Biochemist: The site on this PilZ domain-containing protein from Desulfobulbus is mostly strand surface, mixing greasy side chains with charged and polar ones. How does a nanobody cover the former while satisfying the latter?

Target: MDKRQYPRIKVRNMHIDVSDGIGACSGTVHDISRSGLCLFDLPARVGRKSASYTVVVSHGDRLFKFRVRPRWQTADRLYKRMGVEIADPPARWRDYVHALEPVARRNG

Starting nanobody: QVQLQESGGGLVQPGGSLRLSCAASGTGSFLFYAGWYRQAPGKERELVASISSSGRTYYAESVEGRFTISRDNVKNTLYLQMNSLKPEDTAMYYCRDFLNDSWGQGTQVTVSS

The two are predicted to dock like this:
Amino acid sequence: MDKRQYPRIKVRNMHIDVSDGIGACSGTVHDISRSGLCLFDLPARVGRKSASYTVVVSHGDRLFKFRVRPRWQTADRLYKRMGVEIADPPARWRDYVHALEPVARRNG
Amino acid sequence: QVQLQESGGGLVQPGGSLRLSCAASGTGSFLFYAGWYRQAPGKERELVASISSSGRTYYAESVEGRFTISRDNVKNTLYLQMNSLKPEDTAMYYCRDFLNDSWGQGTQVTVSS
């Protein structure tokens, strides 16, 4: 586990598709870091039966596929928010997020 | 295990149209996330179009307005309608199932007068 705290950057129009190997669902991405994401609008059932999930994150012309592990979650009856850690974040993801960090820190 | 087979490629004149098909068989489907990629000689494979689990589509800037991705869940088939084709669209086209990281064998599209 990386002990350093990476900045969290709020994003717009970023989407996530989640698979547990049996079913699939979609949600939105609220904020990101080099090692994690905060996910909104997921069905309440997600995160209950598996230690990790395969996801596709999409933002315009960019697609990222990796595995994530749930770290926290809150839910009402139908929808949940979930914080996830990216298992072994790809260099493409880290570089993409890093390029956004100076703007997020200046605004935040 | 998902097996993917592309078809519909060929030789076409500039301004022409082609419809690519990708049939999926085995235990998978295009229900999660799917896309079309292309690779021209000497270039890297690039994303052309994708469709999400909820039906949201994306197109590369170079093809937007000319290409349309769709899928048929009954036939378990992914499509790419390509209109107003240009010589720059010449490439091997591949479909991809993102859940299983499956790729087809490719279908050649050649746009030449």

Structural biologist: All the structures and binding effects here come from prediction, not laboratory measurement. Numbering is sequential along each chain, with no antibody scheme. Each trial makes substitutions in the template, the best binder so far.

Biochemist: In CDR1, Phe32 lies against target Asp17, Val18, Ser19, Ala24 and Val56; in CDR3, Phe98 covers target Val56 and Leu63. True or false: Phe32Asn with Phe98Leu boosts affinity.

Structural biologist: False; predicted affinity drops sharply, and no reliable complex emerges. Losing both rings probably strips away nonpolar cover, though neither substitution can be blamed individually.

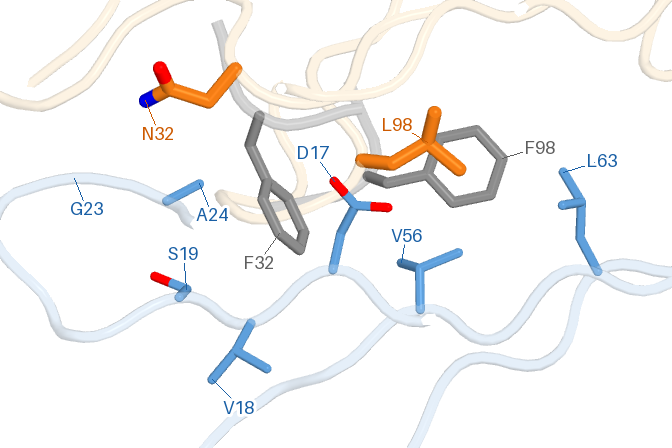
Phe32Asn and Phe98Leu near target Asp17, Val56 and Leu63, with old side chains gray, new ones orange and target residues blue. In every panel, a dashed line is a polar contact in that particular model; a bond that most other predictions lack is treated as absent in the text.

Biochemist: Tyr58 in CDR2 rests on target Gly60 and Asp61. In CDR3, Leu99 grazes target Ser19 and Lys65, and Asp101 pairs with that lysine. Stronger or weaker with Tyr58Ile, Leu99Tyr and Asp101His?

Structural biologist: Much weaker, by prediction, with no dependable pose. Giving up the salt bridge may contribute.

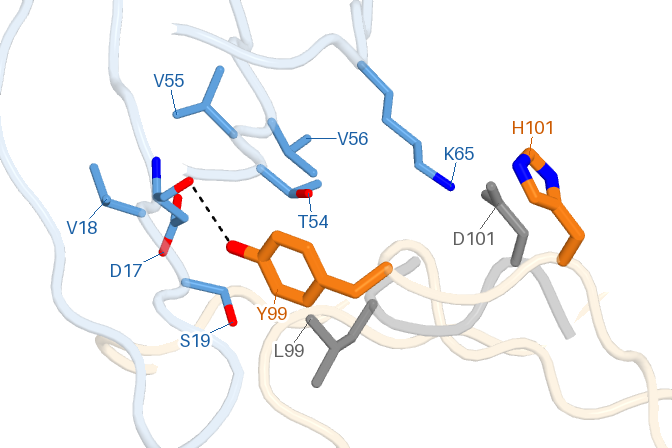
Leu99Tyr and Asp101His near target Ser19, Val56 and Lys65.

Biochemist: In CDR2, Ser50 brushes target Leu63 and Ser53 hydrogen-bonds to target Asp17. Rate Ser50Ile and Ser53Phe, plus Phe32Tyr at the CDR1 ring: helps, hurts or neutral?

Structural biologist: Hurts badly in the prediction, which finds no convincing placement. All three add bulk, so crowding is plausible.

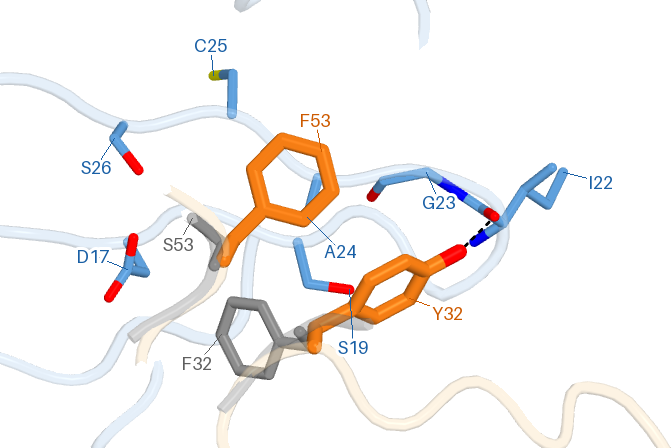
Phe32Tyr and Ser53Phe near target Asp17, Ala24 and Ser26.

Biochemist: Tyr33 in CDR1 touches target Asp17, Val56 and Leu63, sharing the latter two with Phe98. Is Tyr33Met with Phe98Trp worth it?

Structural biologist: Probably, yes. A gain is predicted, and this becomes the template. Met33 touches target Asp17 and Val56, while Trp98 covers Val56 and Leu63, perhaps a better fit for that greasy patch. Binder Ser53 and Ser54 gain hydrogen bonds to target Ser26, and binder Ser29 to target Ile22, although Phe32 leaves target residues 17 to 19.

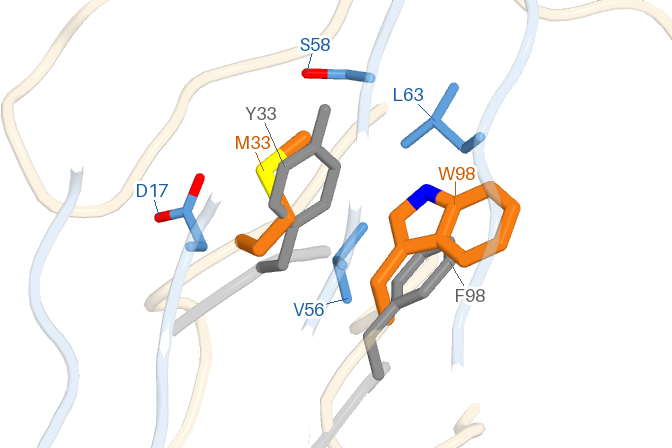
Tyr33Met and Phe98Trp near target Asp17, Val56 and Leu63.

Biochemist: Ser52 in CDR2 only skims target Asp17 and Ser26. Would Ser52Thr strengthen the grip?

Structural biologist: No, the modelled grip weakens greatly. Thr52 presses against target Asp17, but the new hydrogen bonds from binder Ser29 and Ser54 disappear. The extra methyl may nudge the binder out of position.

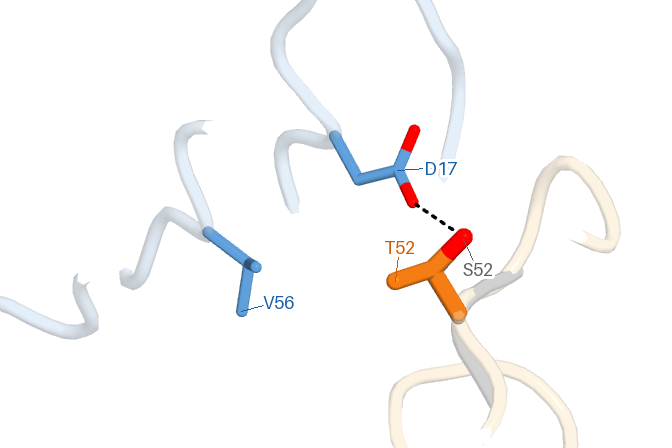
Ser52Thr near target Asp17 and Val56, with the old binder laid onto the new pose.

Biochemist: Ser29 in CDR1 bonds to the backbone of target Ile22. True or false: Ser29Asn together with Ser52Thr raises affinity.

Structural biologist: False; expected affinity falls steeply, and the pose becomes uncertain. Thr52 is costly alone, so this says little about Asn29.

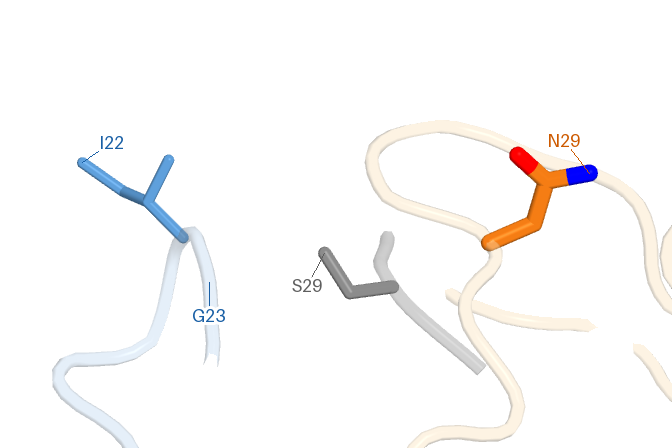
Ser29Asn near target Ile22 and Gly23.

Biochemist: Phe32 now touches target Gly23 and Ala24, Met33 touches target Asp17 and Val56, and Asp101 pairs with target Lys65. Stronger or weaker with Phe32Pro, Met33Ile and Asp101His?

Structural biologist: Far weaker in the calculation, without a trustworthy complex. Proline could distort CDR1, and histidine gives up the negative charge.

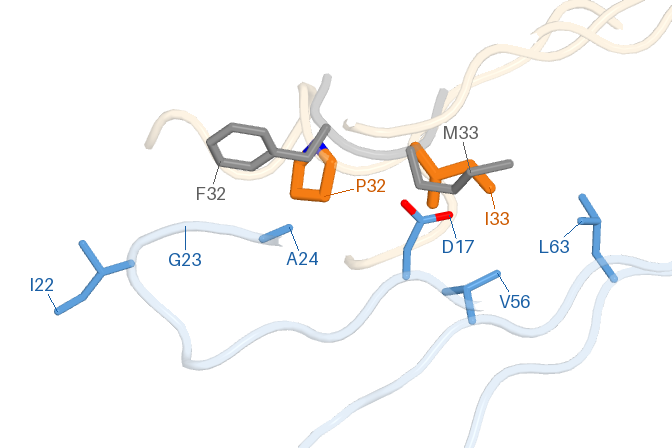
Phe32Pro and Met33Ile near target Asp17, Ala24 and Val56.

Biochemist: Rate Phe32Leu with Trp98Glu, replacing the rings over target Ala24 and Leu63 respectively.

Structural biologist: Hurts severely, as modelled; no clear docking remains. A carboxylate probably suits target Val56 and Leu63 poorly, though Leu32 may share the blame.

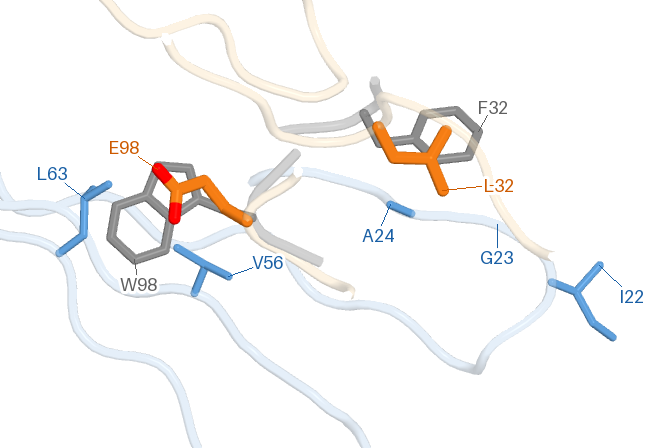
Phe32Leu and Trp98Glu near target Ala24, Val56 and Leu63.

Biochemist: Ser53 hydrogen-bonds to target Asp17 and Ser26 and touches Ala24. Is Ser53Tyr worthwhile?

Structural biologist: Probably not; binding is predicted to fall. Tyr53 keeps the backbone bond to target Asp17 and lies against Ala24 and Cys25, but that packing apparently cannot repay the lost side-chain hydrogen bonds.

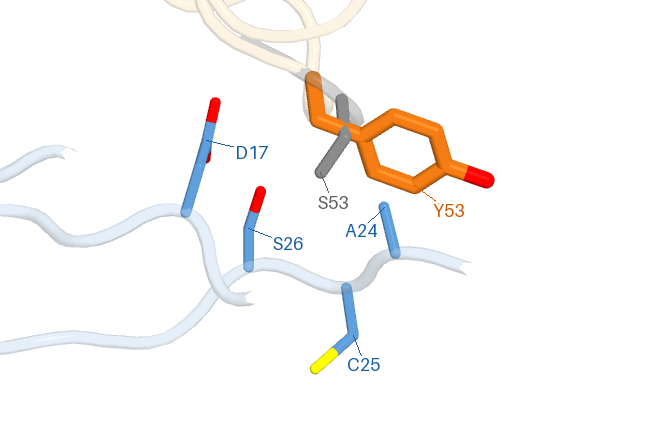
Ser53Tyr near target Asp17, Ala24, Cys25 and Ser26.

Biochemist: Would Ser53Leu, at that same serine, tighten the grip?

Structural biologist: No, the predicted grip loosens. Leu53 makes the same contacts as tyrosine, and again binder Ser29 releases target Ile22. Missing hydrogen bonds, bulk or both may be responsible.

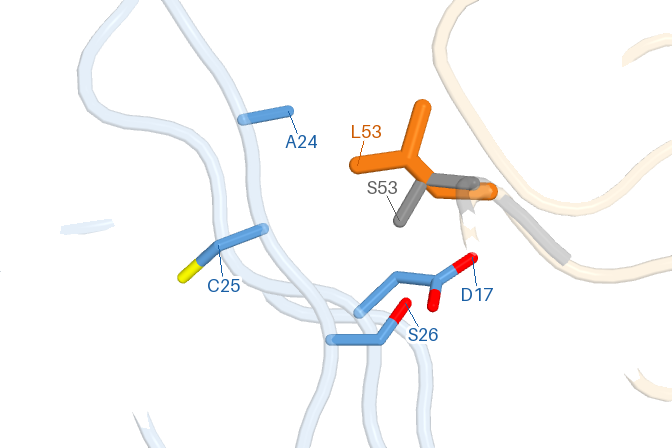
Ser53Leu near target Asp17, Ala24, Cys25 and Ser26.

Biochemist: Ala34 in CDR1 makes no consistent contact with the target. True or false: Ala34Val boosts affinity.

Structural biologist: True, computed affinity rises, and Val34 joins the template. It makes no consistent contact either, yet Phe32 returns to target Asp17, Val18 and Ser19, while binder Ser29 and Leu99 lose contacts. I infer an indirect effect on how CDR1 sits.

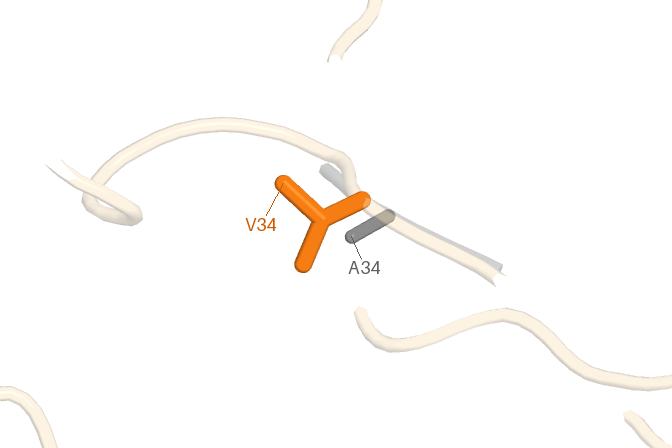
Ala34Val, with no target residue close enough to be drawn.

Biochemist: Ser53 now hydrogen-bonds to target Asp17, Cys25 and Ser26. Stronger or weaker with Ser53Ala?

Structural biologist: Weaker, by prediction. Ala53 only touches target Ala24, and binder Met33, Ser54 and Arg56 also lose hydrogen bonds. In this template, the hydroxyl seems to support a wider network.

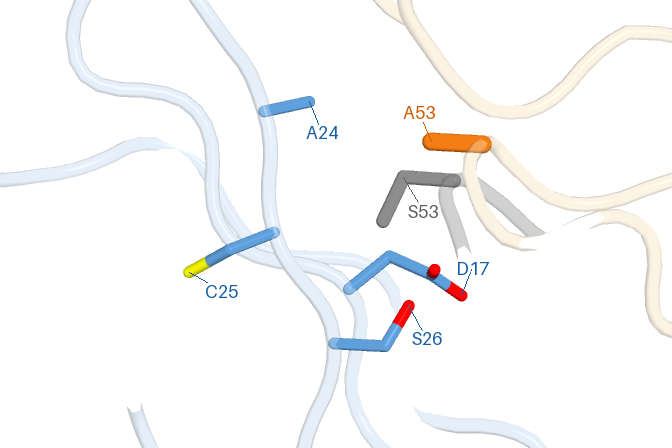
Ser53Ala near target Asp17, Ala24, Cys25 and Ser26.

Biochemist: Met33 contacts target Asp17 and Val56, Tyr58 the target's Gly60 and Asp61, and Trp98 its Val56, Leu63 and Lys65. Rate Met33Leu, Tyr58Asn and Trp98Phe together.

Structural biologist: Hurts, in the model. Phe98 keeps the tryptophan's partners and Asn58 bonds to the backbone of target Gly60. However, Leu33 and Ser53 lose their hydrogen bonds to target Asp17, which may be the cost.

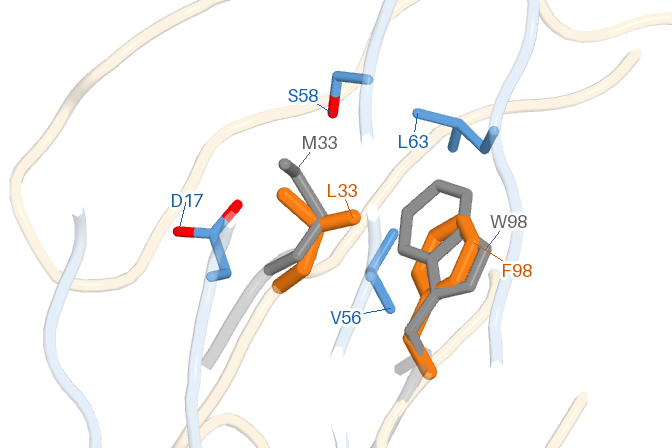
Met33Leu and Trp98Phe near target Asp17, Val56 and Leu63.

Biochemist: Leu31 in CDR1 grazes target Ile22 and Ala24, Phe32 spans target Asp17 to Ser19, Ala24 and Thr54 to Val56, and Tyr58 rests on the target's Gly60 loop. Are Leu31Trp, Phe32Tyr and Tyr58Leu worth it?

Structural biologist: Probably not; a large loss is predicted, with no credible pose. The closely surrounded ring at 32 may lack room for a hydroxyl, but that isn't isolated.

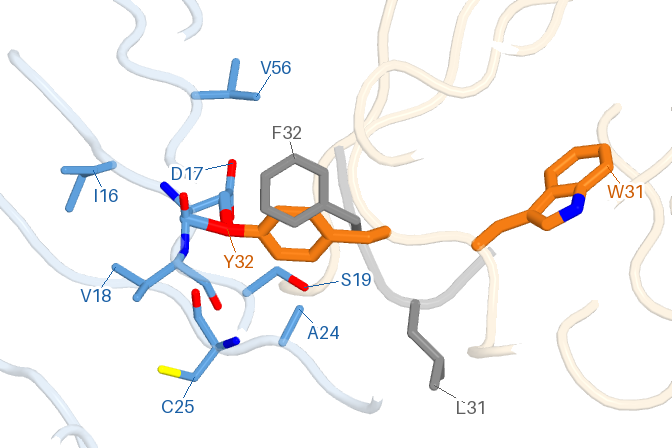
Leu31Trp and Phe32Tyr near target Asp17, Ser19, Ala24 and Val56.

Biochemist: Leu99 makes a backbone hydrogen bond with target Lys65, and Ser53 still holds target Asp17, Cys25 and Ser26. Would Ser53Leu with Leu99Asp strengthen binding?

Structural biologist: No, expected binding weakens drastically, and the binder finds no settled position. Leu53 alone cost less in an earlier template, so Asp99 may add harm despite the nearby lysine.

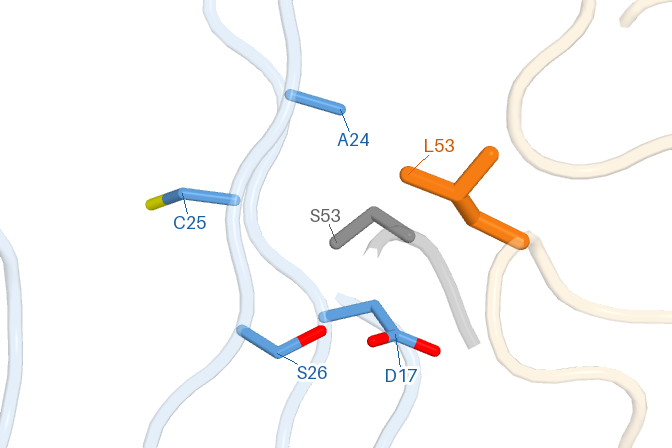
Ser53Leu near target Asp17, Cys25 and Ser26.

Biochemist: Ser29 now has no lasting target contact, Leu31 skims target Ile22 and Ala24, and Ser53 keeps its network. True or false: Ser29Ile, Leu31Val and Ser53Ala boost affinity.

Structural biologist: True, predicted affinity rises, and all three enter the template. Ala53 keeps the backbone bond to target Asp17 and nestles against Ala24 and Cys25, while binder Met33 reaches target Leu63. Since Ala53 alone is unfavorable, the CDR1 substitutions presumably compensate. Their contacts don't explain how: Ile29 makes no lasting one and Val31 only grazes target Ala24.

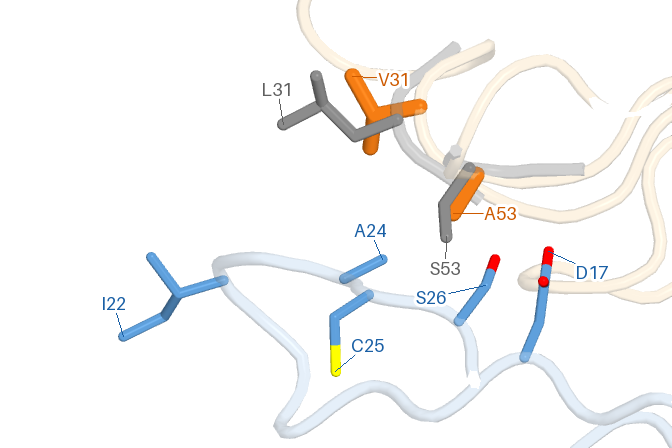
Leu31Val and Ser53Ala near target Asp17, Ala24 and Cys25.

Biochemist: Leu99 and Asp101 both hold target Lys65, by backbone bond and salt bridge respectively. Stronger or weaker with Leu99Phe and Asp101Asn?

Structural biologist: Weaker, as computed. Phe99 keeps the backbone bond and adds contact with target Ser19, Gly21 and Thr54, but Asn101 hardly reaches the lysine. The lost salt bridge may outweigh the extra packing.

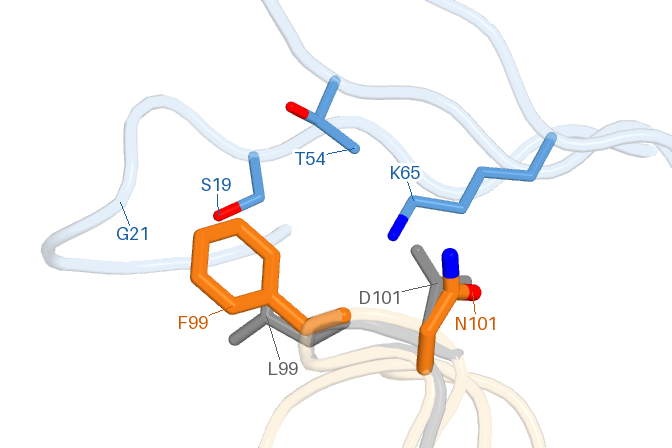
Leu99Phe and Asp101Asn near target Ser19, Gly21, Thr54 and Lys65.

Biochemist: Arg56 in CDR2 leans on target His15, and Tyr58 on target Gly60 and Asp61. Rate Arg56His with Tyr58Pro.

Structural biologist: Hurts, according to the prediction. His56 still meets target His15, but Pro58 touches target Leu63 instead of the loop, and binder Met33 stops packing against target Asp17. Uncovering the loop may contribute.

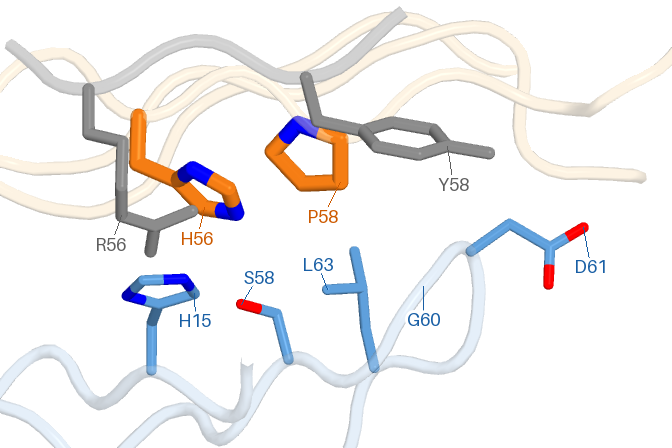
Arg56His and Tyr58Pro near target His15, Gly60, Asp61 and Leu63.

Biochemist: Which design comes out best overall?

Structural biologist: The one carrying Ser29Ile, Leu31Val, Tyr33Met, Ala34Val, Ser53Ala and Phe98Trp. It is predicted to bind far better than the start, with a confidently modelled interface.

Final nanobody: QVQLQESGGGLVQPGGSLRLSCAASGTGIFVFMVGWYRQAPGKERELVASISASGRTYYAESVEGRFTISRDNVKNTLYLQMNSLKPEDTAMYYCRDWLNDSWGQGTQVTVSS

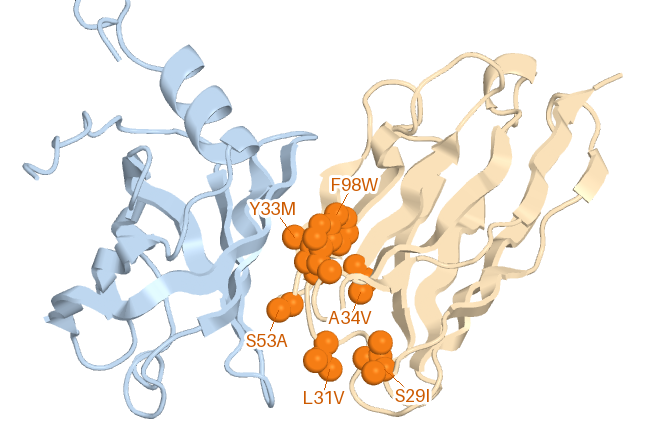
The whole final complex, with the target pale blue, the binder pale orange and side chains that differ from the start as orange spheres.

Biochemist: So what does this target want from a binder?

Structural biologist: The predictions favor a nonpolar center: binder Phe32 across the strands around target Val18 and Val56, with Met33 and Trp98 over target Val56 and Leu63, and Val34 apparently helping indirectly. Around that, they favor backbone hydrogen bonds from binder positions 33 and 53 to target Asp17, Ser54 bonding to target Ser26, Tyr58 on the target's Gly60 loop, and Asp101 opposite target Lys65.

They also favor small residues in CDR2: serine at 52, and serine at 53, or alanine when accompanied by Ile29 and Val31. They disfavor threonine at 52 and bulk at 53. Replacing Phe32, removing the charge at 101 or putting an acid at 98 or 99 also looks risky, though those substitutions appear only in combinations.